Scientist: The target is a C39 family peptidase from Caldilineaceae.

Target sequence: MQRAVTLRRAHPPAKRSKTMSRLSRVRYEAQLEDGYCLPACARMVLAALDVPLSQQAIALRLQTSDAGTPFSRLRRLADANLNVDVQAGGTIEQISTAIAADIPVIAAVDATWLPHAQIESPHAVVVVNLSASQISILDPAAGNEVIDVPLDAWLAAWIEMDCIYAVITR

Starting minibinder: EKEREKEKEKEELRRLIKELQKLLRQLKRFAPRSGSPGKKKVFRAFIEAVIEAIVFIFKRLLAR

A model of the two together, with the target as the first chain:
């Protein structure tokens, strides 16, 4: 049974854009089908920037296949109004800095290391919060609620994908 | 002053996290290709110890 995922600072949808932080405006969106984890993550972070691209429009731009999408193709979303920064070898401090700046982070992980995950393949998630012990993610394959992952499990999952992450800003 | 020294300590903790995550990535590349379960178990325990160190230092960074 799915519920809409809400961030703690989220407000009713009708008034979210004027007074809410970007992180509080990120809304969970389940991937449309297998192989759509990256388009779904991009959709969630772009919607919080009021960029109205659907998962399907994003997948077309990224040339998403049944096997998924190479993470670095997120750079194809860049244009005159959007900056897309993709980095390998990221650190938890860099994620912390992005979150403190009100920027959600897309990360690639090996889902076998995530306690909640039912899939075993390379995967993409959106990071929306970080504490001393846990990282809070939206997993487009897992359901509609924020999932808190122990930081040690996160690091194990993230290193398997070379600690790659992306941020999208205006 | 004390504010400058606090920021210097934070900078050193950030550098340490960066170096430990770099070590972790190098250790992953160095992982045994094949071998006994015992060799794989020892290598995994070492990886886990490095991860624990990173988490410990990150907690200290946030406490500052």
């Amino acid at each position: 049974m799915q519920r809409a995922v809400t961030l703690r600072r989220a407000h009713p949808p009708a008034k979210r854009s004027k007074t809410m932080s970007r992180l509080s405006r990120v809304r969970y969106e389940a991937q449309l089908e297998d192989g759509y984890c990256l388009p779904a993550c991009a959709r969630m972070v772009l919607a919080a920037l009021d960029v109205p691209l659907s998962q399907q429009a994003i997948a077309l731009r990224l040339q998403t296949s049944d096997a998924g999408t190479p993470f670095s193709r997120l750079r194809r979303l860049a244009d005159a109004n959007l900056n897309v920064d993709v980095q390998a070898g990221g650190t938890i401090e860099q994620i912390s800095t992005a979150i403190a700046a009100d920027i959600p982070v897309i990360a690639a992980v090996d889902a076998t290391w995530l306690p909640h995950a039912q899939i075993e393949s390379p995967h993409a998630v959106v990071v929306v919060n970080l504490s001393a012990s846990q990282i809070s993610i939206l997993d487009p394959a897992a359901g509609n609620e924020v999932i808190d992952v122990p930081l040690d499990a996160w690091l194990a999952a993230w290193i398997e994908m070379d600690c790659i992450y992306a941020v999208i800003t205006r | 002053e004390k504010e400058r020294e606090k920021e210097k300590e934070k900078e050193e903790l950030r550098r340490l996290i960066k170096e430990l995550q770099k070590l972790l990535r190098q250790l992953k590349r160095f992982a045994p290709r094949s071998g006994s379960p015992g060799k794989k178990k020892v290598f995994r325990a070492f990886i886990e110890a490095v991860i624990e160190a990173i988490v410990f230092i990150f907690k200290r960074l946030l406490a500052r």

Colleague: All structures and binding changes here are computational predictions, unconfirmed by measurement.

Scientist: How does Lys18Tyr/Arg25Asn affect the binder's recognition of the target?

Colleague: Predicted recognition is essentially the same. On the binder's first helix, Tyr18 rests against target Thr91 as lysine does. Asn25 keeps target Ile159 but loses Gly89 and the salt bridge to Asp162. Binder Lys28 switches from target Glu160 to Asp162, perhaps compensating. The starting design remains the template.

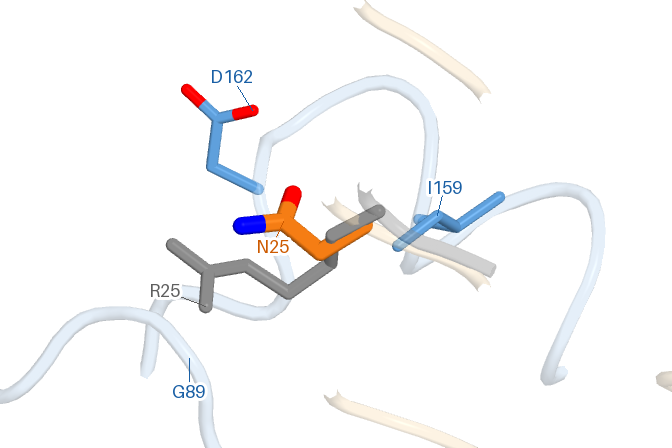
Arg25Asn beside target Gly89, Ile159 and Asp162, with the old side chain gray, the new one orange and target residues blue. The close-ups each come from a single predicted structure, whose polar contacts are dashed; the description keeps to bonds found in a majority of the models.

Scientist: After Leu61Tyr, how well does it bind?

Colleague: Probably better than before. Leu61, on the second helix, only leans on target Glu93, while tyrosine adds a hydrogen bond to it. The broader aromatic surface may also help. This mutant becomes the template.

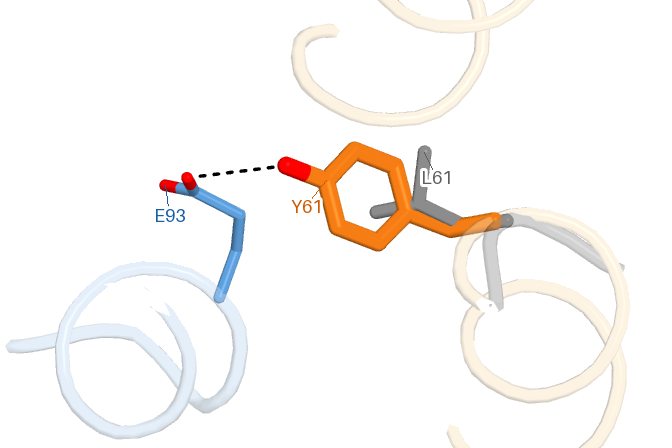
Leu61Tyr beside target Glu93.

Scientist: Does Phe58Val/Lys59Met gain or lose affinity?

Colleague: It loses a great deal of predicted affinity. Binder Phe58 nestles among target Ile92, Ser96, Leu130 and Leu151, and valine reaches only Ile92 and Leu151. Position 59 shifts from target Ala132 to Ser133, and binder Tyr61 loses its hydrogen bond. An underfilled hydrophobic patch is a plausible cause, though the mutations aren't separated.

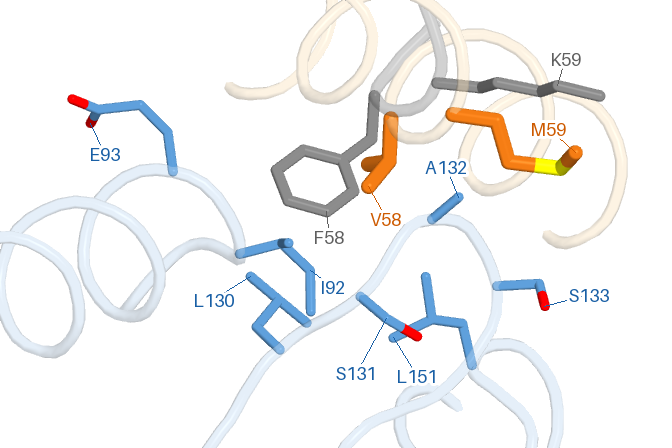
Phe58Val/Lys59Met with target Ile92, Leu130, Ala132, Ser133 and Leu151.

Scientist: Does Phe58Tyr/Leu62Tyr reduce affinity?

Colleague: Yes, it is predicted to. Tyr58 leaves the phenylalanine's patch for target Leu155, and Tyr62 trades target Ser131 and Ala132 for Ile92. Binder Tyr61 also lets go of target Glu93. The helix seems to reseat, perhaps to accommodate a hydroxyl at 58 or extra bulk at 62.

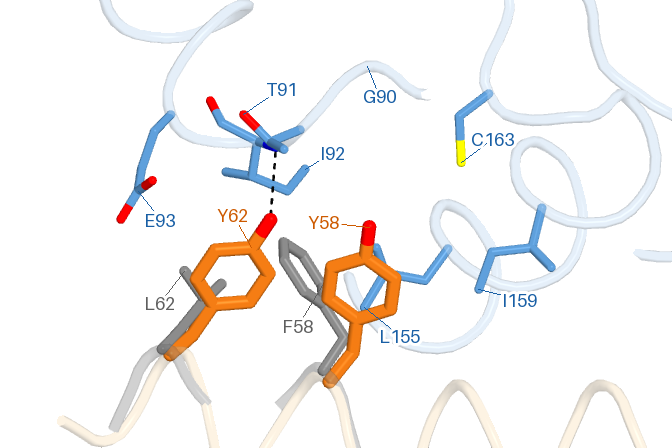
Phe58Tyr/Leu62Tyr near target Ile92, Glu93 and Leu155, with the old binder laid onto the new pose.

Scientist: Does Phe58Lys/Leu62Ser bind more tightly than the template?

Colleague: No, far less tightly in the prediction, which cannot place the binder reliably. Lysine would bring a charge into the hydrophobic patch, and serine offers less surface to target Ser131 and Ala132 than leucine. Either could contribute.

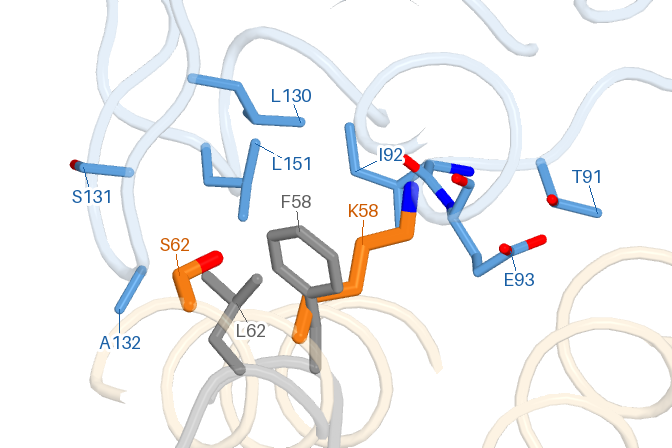
Phe58Lys/Leu62Ser laid onto the template's pose, near target Ile92, Leu130, Ala132 and Leu151.

Scientist: Identify the impact of Leu13Tyr on binding strength.

Colleague: Predicted strength is about the same. Neither residue at this first-helix position makes lasting contact with the target, so the template stays.

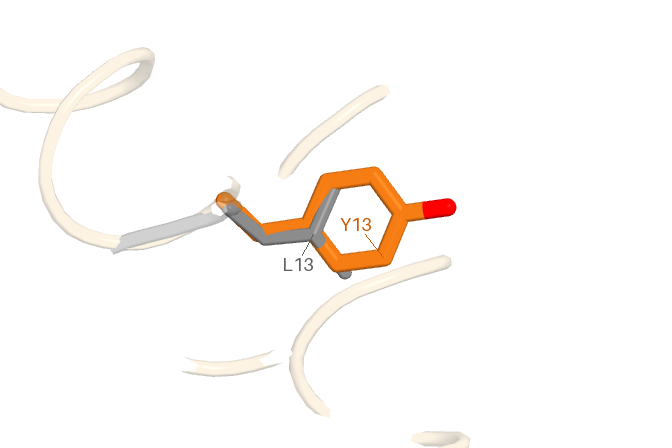
Leu13Tyr, with no target residue close enough to draw.

Scientist: Could you help me understand the effect of Lys28Arg on recognition?

Colleague: It looks essentially unchanged in the model. Both residues lie against target Ile159 and Glu160 and form a salt bridge with Glu160. Arginine adds a hydrogen bond to that residue's backbone without evident benefit, so the template keeps lysine.

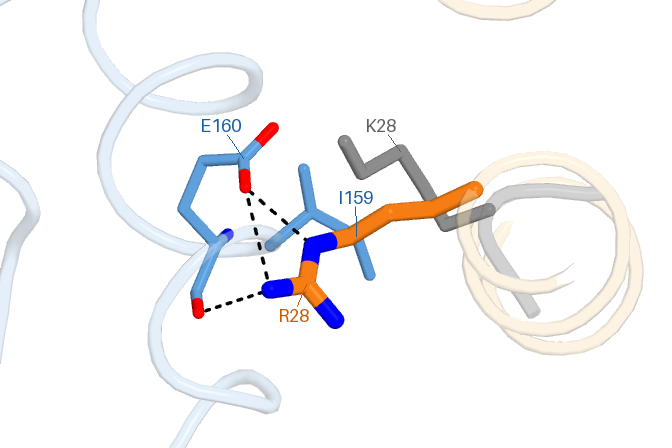
Lys28Arg beside target Ile159 and Glu160.

Scientist: How well does it bind after Arg25Leu/Ala31Arg?

Colleague: Probably better. Leu25 gives up target Gly89 and the Asp162 salt bridge, lying against Ile159 and Asp162 instead. Arg31 pairs with target Glu160, which alanine doesn't reach. Binder Lys28 gains a salt bridge to Asp162 and hydrogen bonds to the backbone of Ile159 and Glu160. The acidic patch seems better matched, though neither mutation alone can take credit. Both enter the template.

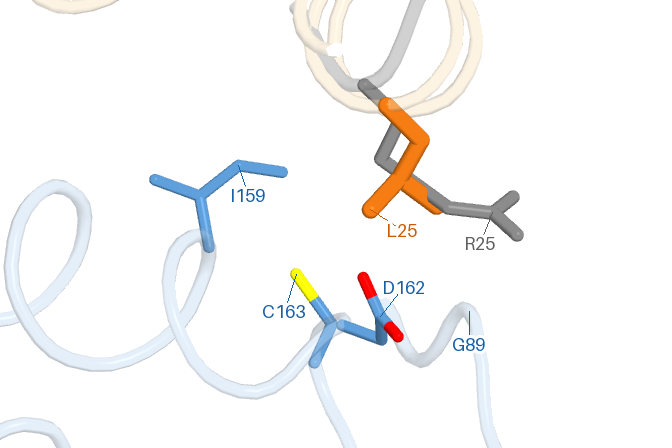
Arg25Leu with target Gly89, Ile159, Asp162 and Cys163.

Scientist: Explain whether Arg4Glu/Leu24Ala gains or loses affinity.

Colleague: Neither; predicted affinity is conserved. Position 4 stays clear of the target, and Ala24 still touches target Ile159. Binder Ile51 now reaches Ile159 too, and Leu25 reaches target Cys163, possibly offsetting the smaller side chain. The template is unchanged.

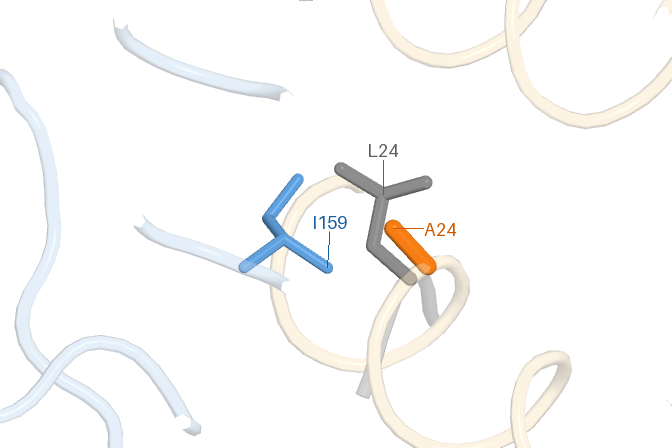
Leu24Ala beside target Ile159.

Scientist: Does Arg14His/Gln21Glu/Phe58Lys reduce affinity?

Colleague: Yes, sharply, by prediction, and no dependable binding arrangement emerges. In the template, Arg14 touches target Glu93, and Gln21 hydrogen-bonds to the backbone of target Gly90 and Ile92. Glutamate lacks glutamine's amide donor, and lysine again replaces the ring at 58. Their separate costs are unknown.

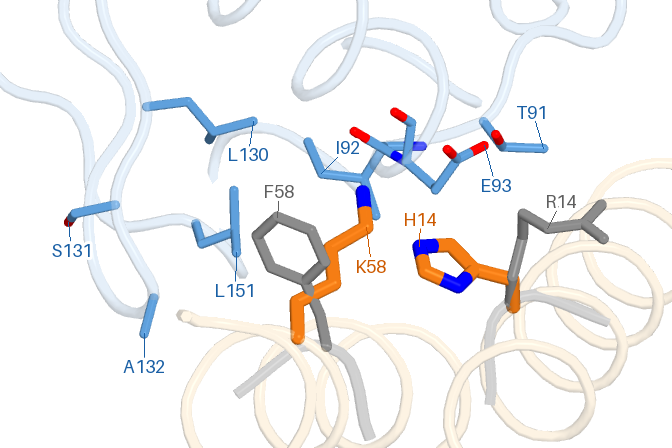
Phe58Lys and Arg14His laid onto the template's pose, near target Ile92, Glu93, Leu130 and Leu151.

Scientist: Does Lys59Leu/Tyr61Met bind more tightly than the template?

Colleague: No, it is expected to bind less tightly. Leu59 keeps the contact with target Ala132. Met61 still touches target Glu93, but without a ring or hydrogen bond. Since tyrosine also outperforms leucine there, position 61 is the likelier cause.

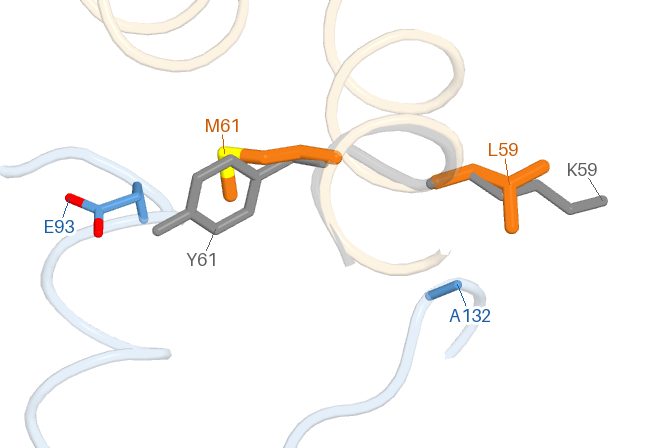
Lys59Leu/Tyr61Met beside target Glu93 and Ala132.

Scientist: What is the impact of Arg14Ala on binding strength?

Colleague: It is predicted to be largely unaffected. Arg14's salt bridge to target Glu93 in the starting design is already absent from the template, and alanine still touches that residue. The long side chain appears dispensable, but the template keeps it.

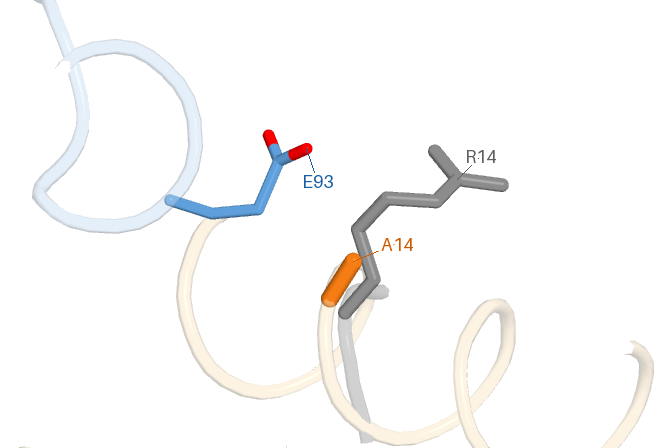
Arg14Ala beside target Glu93.

Scientist: I wonder how Gln21Arg/Leu25Ser affects recognition.

Colleague: Predicted recognition suffers badly, leaving the binder's placement uncertain. Arginine may be too long to reproduce Gln21's hydrogen bonds to the target backbone, and serine would cover less of target Ile159 and Asp162 than leucine. Position 25 tolerates polar residues in earlier designs, which casts suspicion on 21 without isolating it.

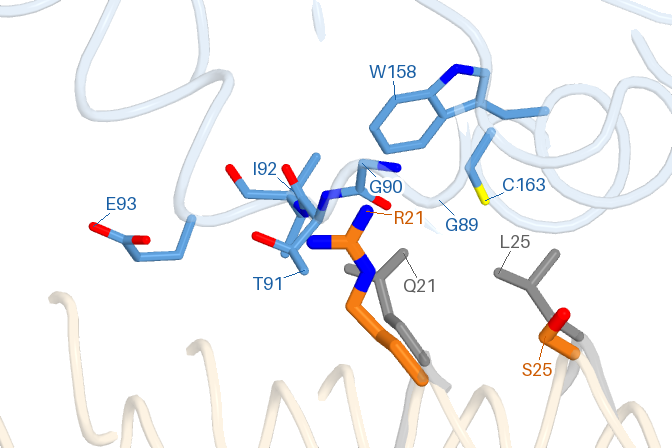
Gln21Arg/Leu25Ser laid onto the template's pose, near target Gly90, Thr91, Ile92 and Cys163.

Scientist: After Lys18Leu/Lys59Arg, how well does it bind?

Colleague: Probably about as well as before. Leu18 touches target Thr91 and Arg59 touches target Ala132, just as the lysines do. These contacts seem undemanding, and neither mutation is kept.

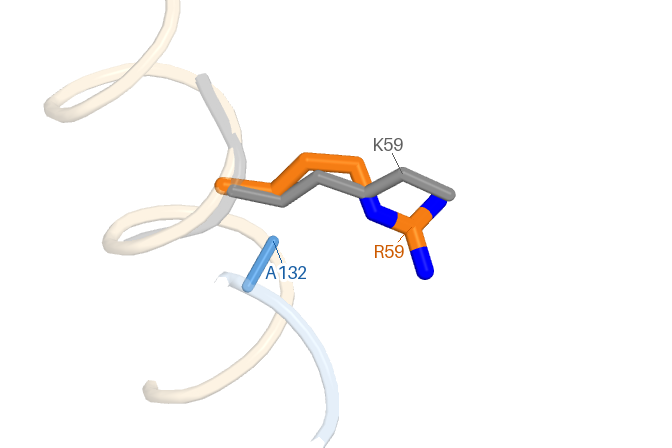
Lys59Arg beside target Ala132.

Scientist: Does Val55Ile gain or lose affinity against the template?

Colleague: It loses heavily in the prediction, with no trustworthy docking. Val55, on the second helix, sits against target Leu151 and Asp152. Isoleucine is only a methylene larger, which suggests a snug fit, though there are no reliable new contacts to confirm crowding.

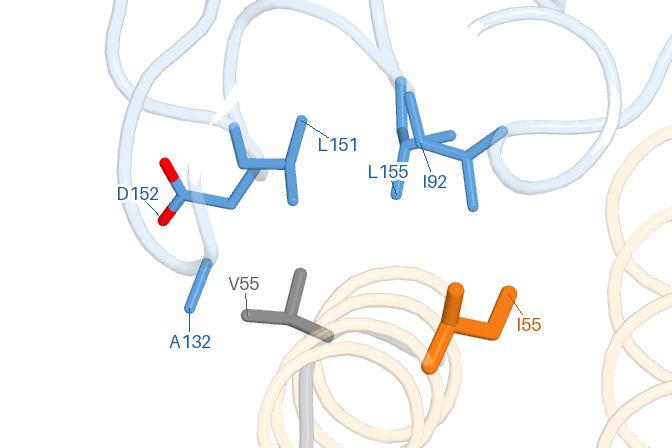
Val55Ile laid onto the template's pose, near target Leu151, Asp152 and Leu155.

Scientist: Does Lys8Arg/Pro32Asp/Tyr61Trp reduce affinity?

Colleague: No, it raises predicted affinity. Trp61 drops the hydrogen bond to target Glu93 but lies across both Glu93 and Ser96. Binder Lys28 loses its backbone bond to target Glu160, and Leu62 its contact with Ser131. Positions 8 and 32 make no lasting target contact, so the larger ring is a plausible contributor, although removing proline could also help the first helix. All three are kept.

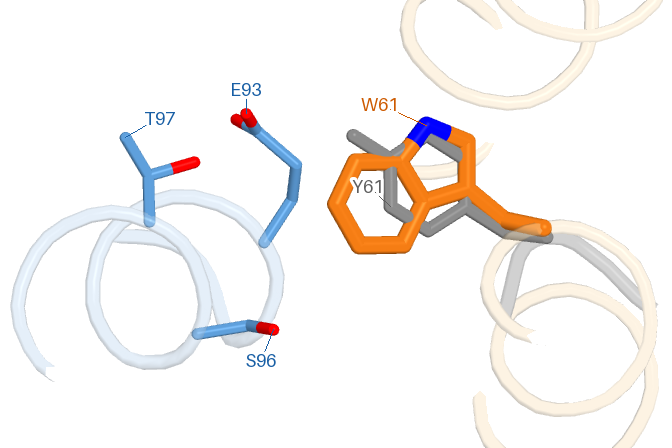
Tyr61Trp with target Glu93, Ser96 and Thr97.

Scientist: Which design is best overall?

Colleague: That last mutant, Lys8Arg/Arg25Leu/Ala31Arg/Pro32Asp/Leu61Trp relative to the start. It is predicted to bind far better than the starting design, with a confidently modelled interface.

Its sequence: EKEREKEREKEELRRLIKELQKLLLQLKRFRDRSGSPGKKKVFRAFIEAVIEAIVFIFKRWLAR

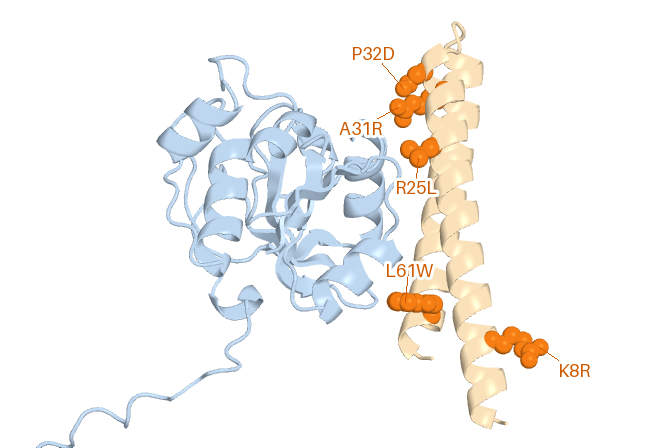
The final complex, with the target pale blue, the binder pale orange and side chains differing from the start as orange spheres.

Scientist: What does this target want from a binder?

Colleague: On the second helix, the predictions favor phenylalanine at 58 against target Ile92, Leu130 and Leu151, valine at 55, and a large aromatic at 61 over target Glu93. Binder Ile51, Ile54 and Leu62 extend that nonpolar face.

On the first helix, they favor Gln21 for bonding to the target backbone, and Leu25 combined with positive residues at 28 and 31 facing target Ile159, Glu160 and Asp162. Binder positions 14, 18, 24 and 59 appear more forgiving.

They argue against enlarging Val55 or returning to a nonaromatic residue at 61. Replacing Phe58 or Gln21 also looks risky, although that evidence comes only from combined mutations.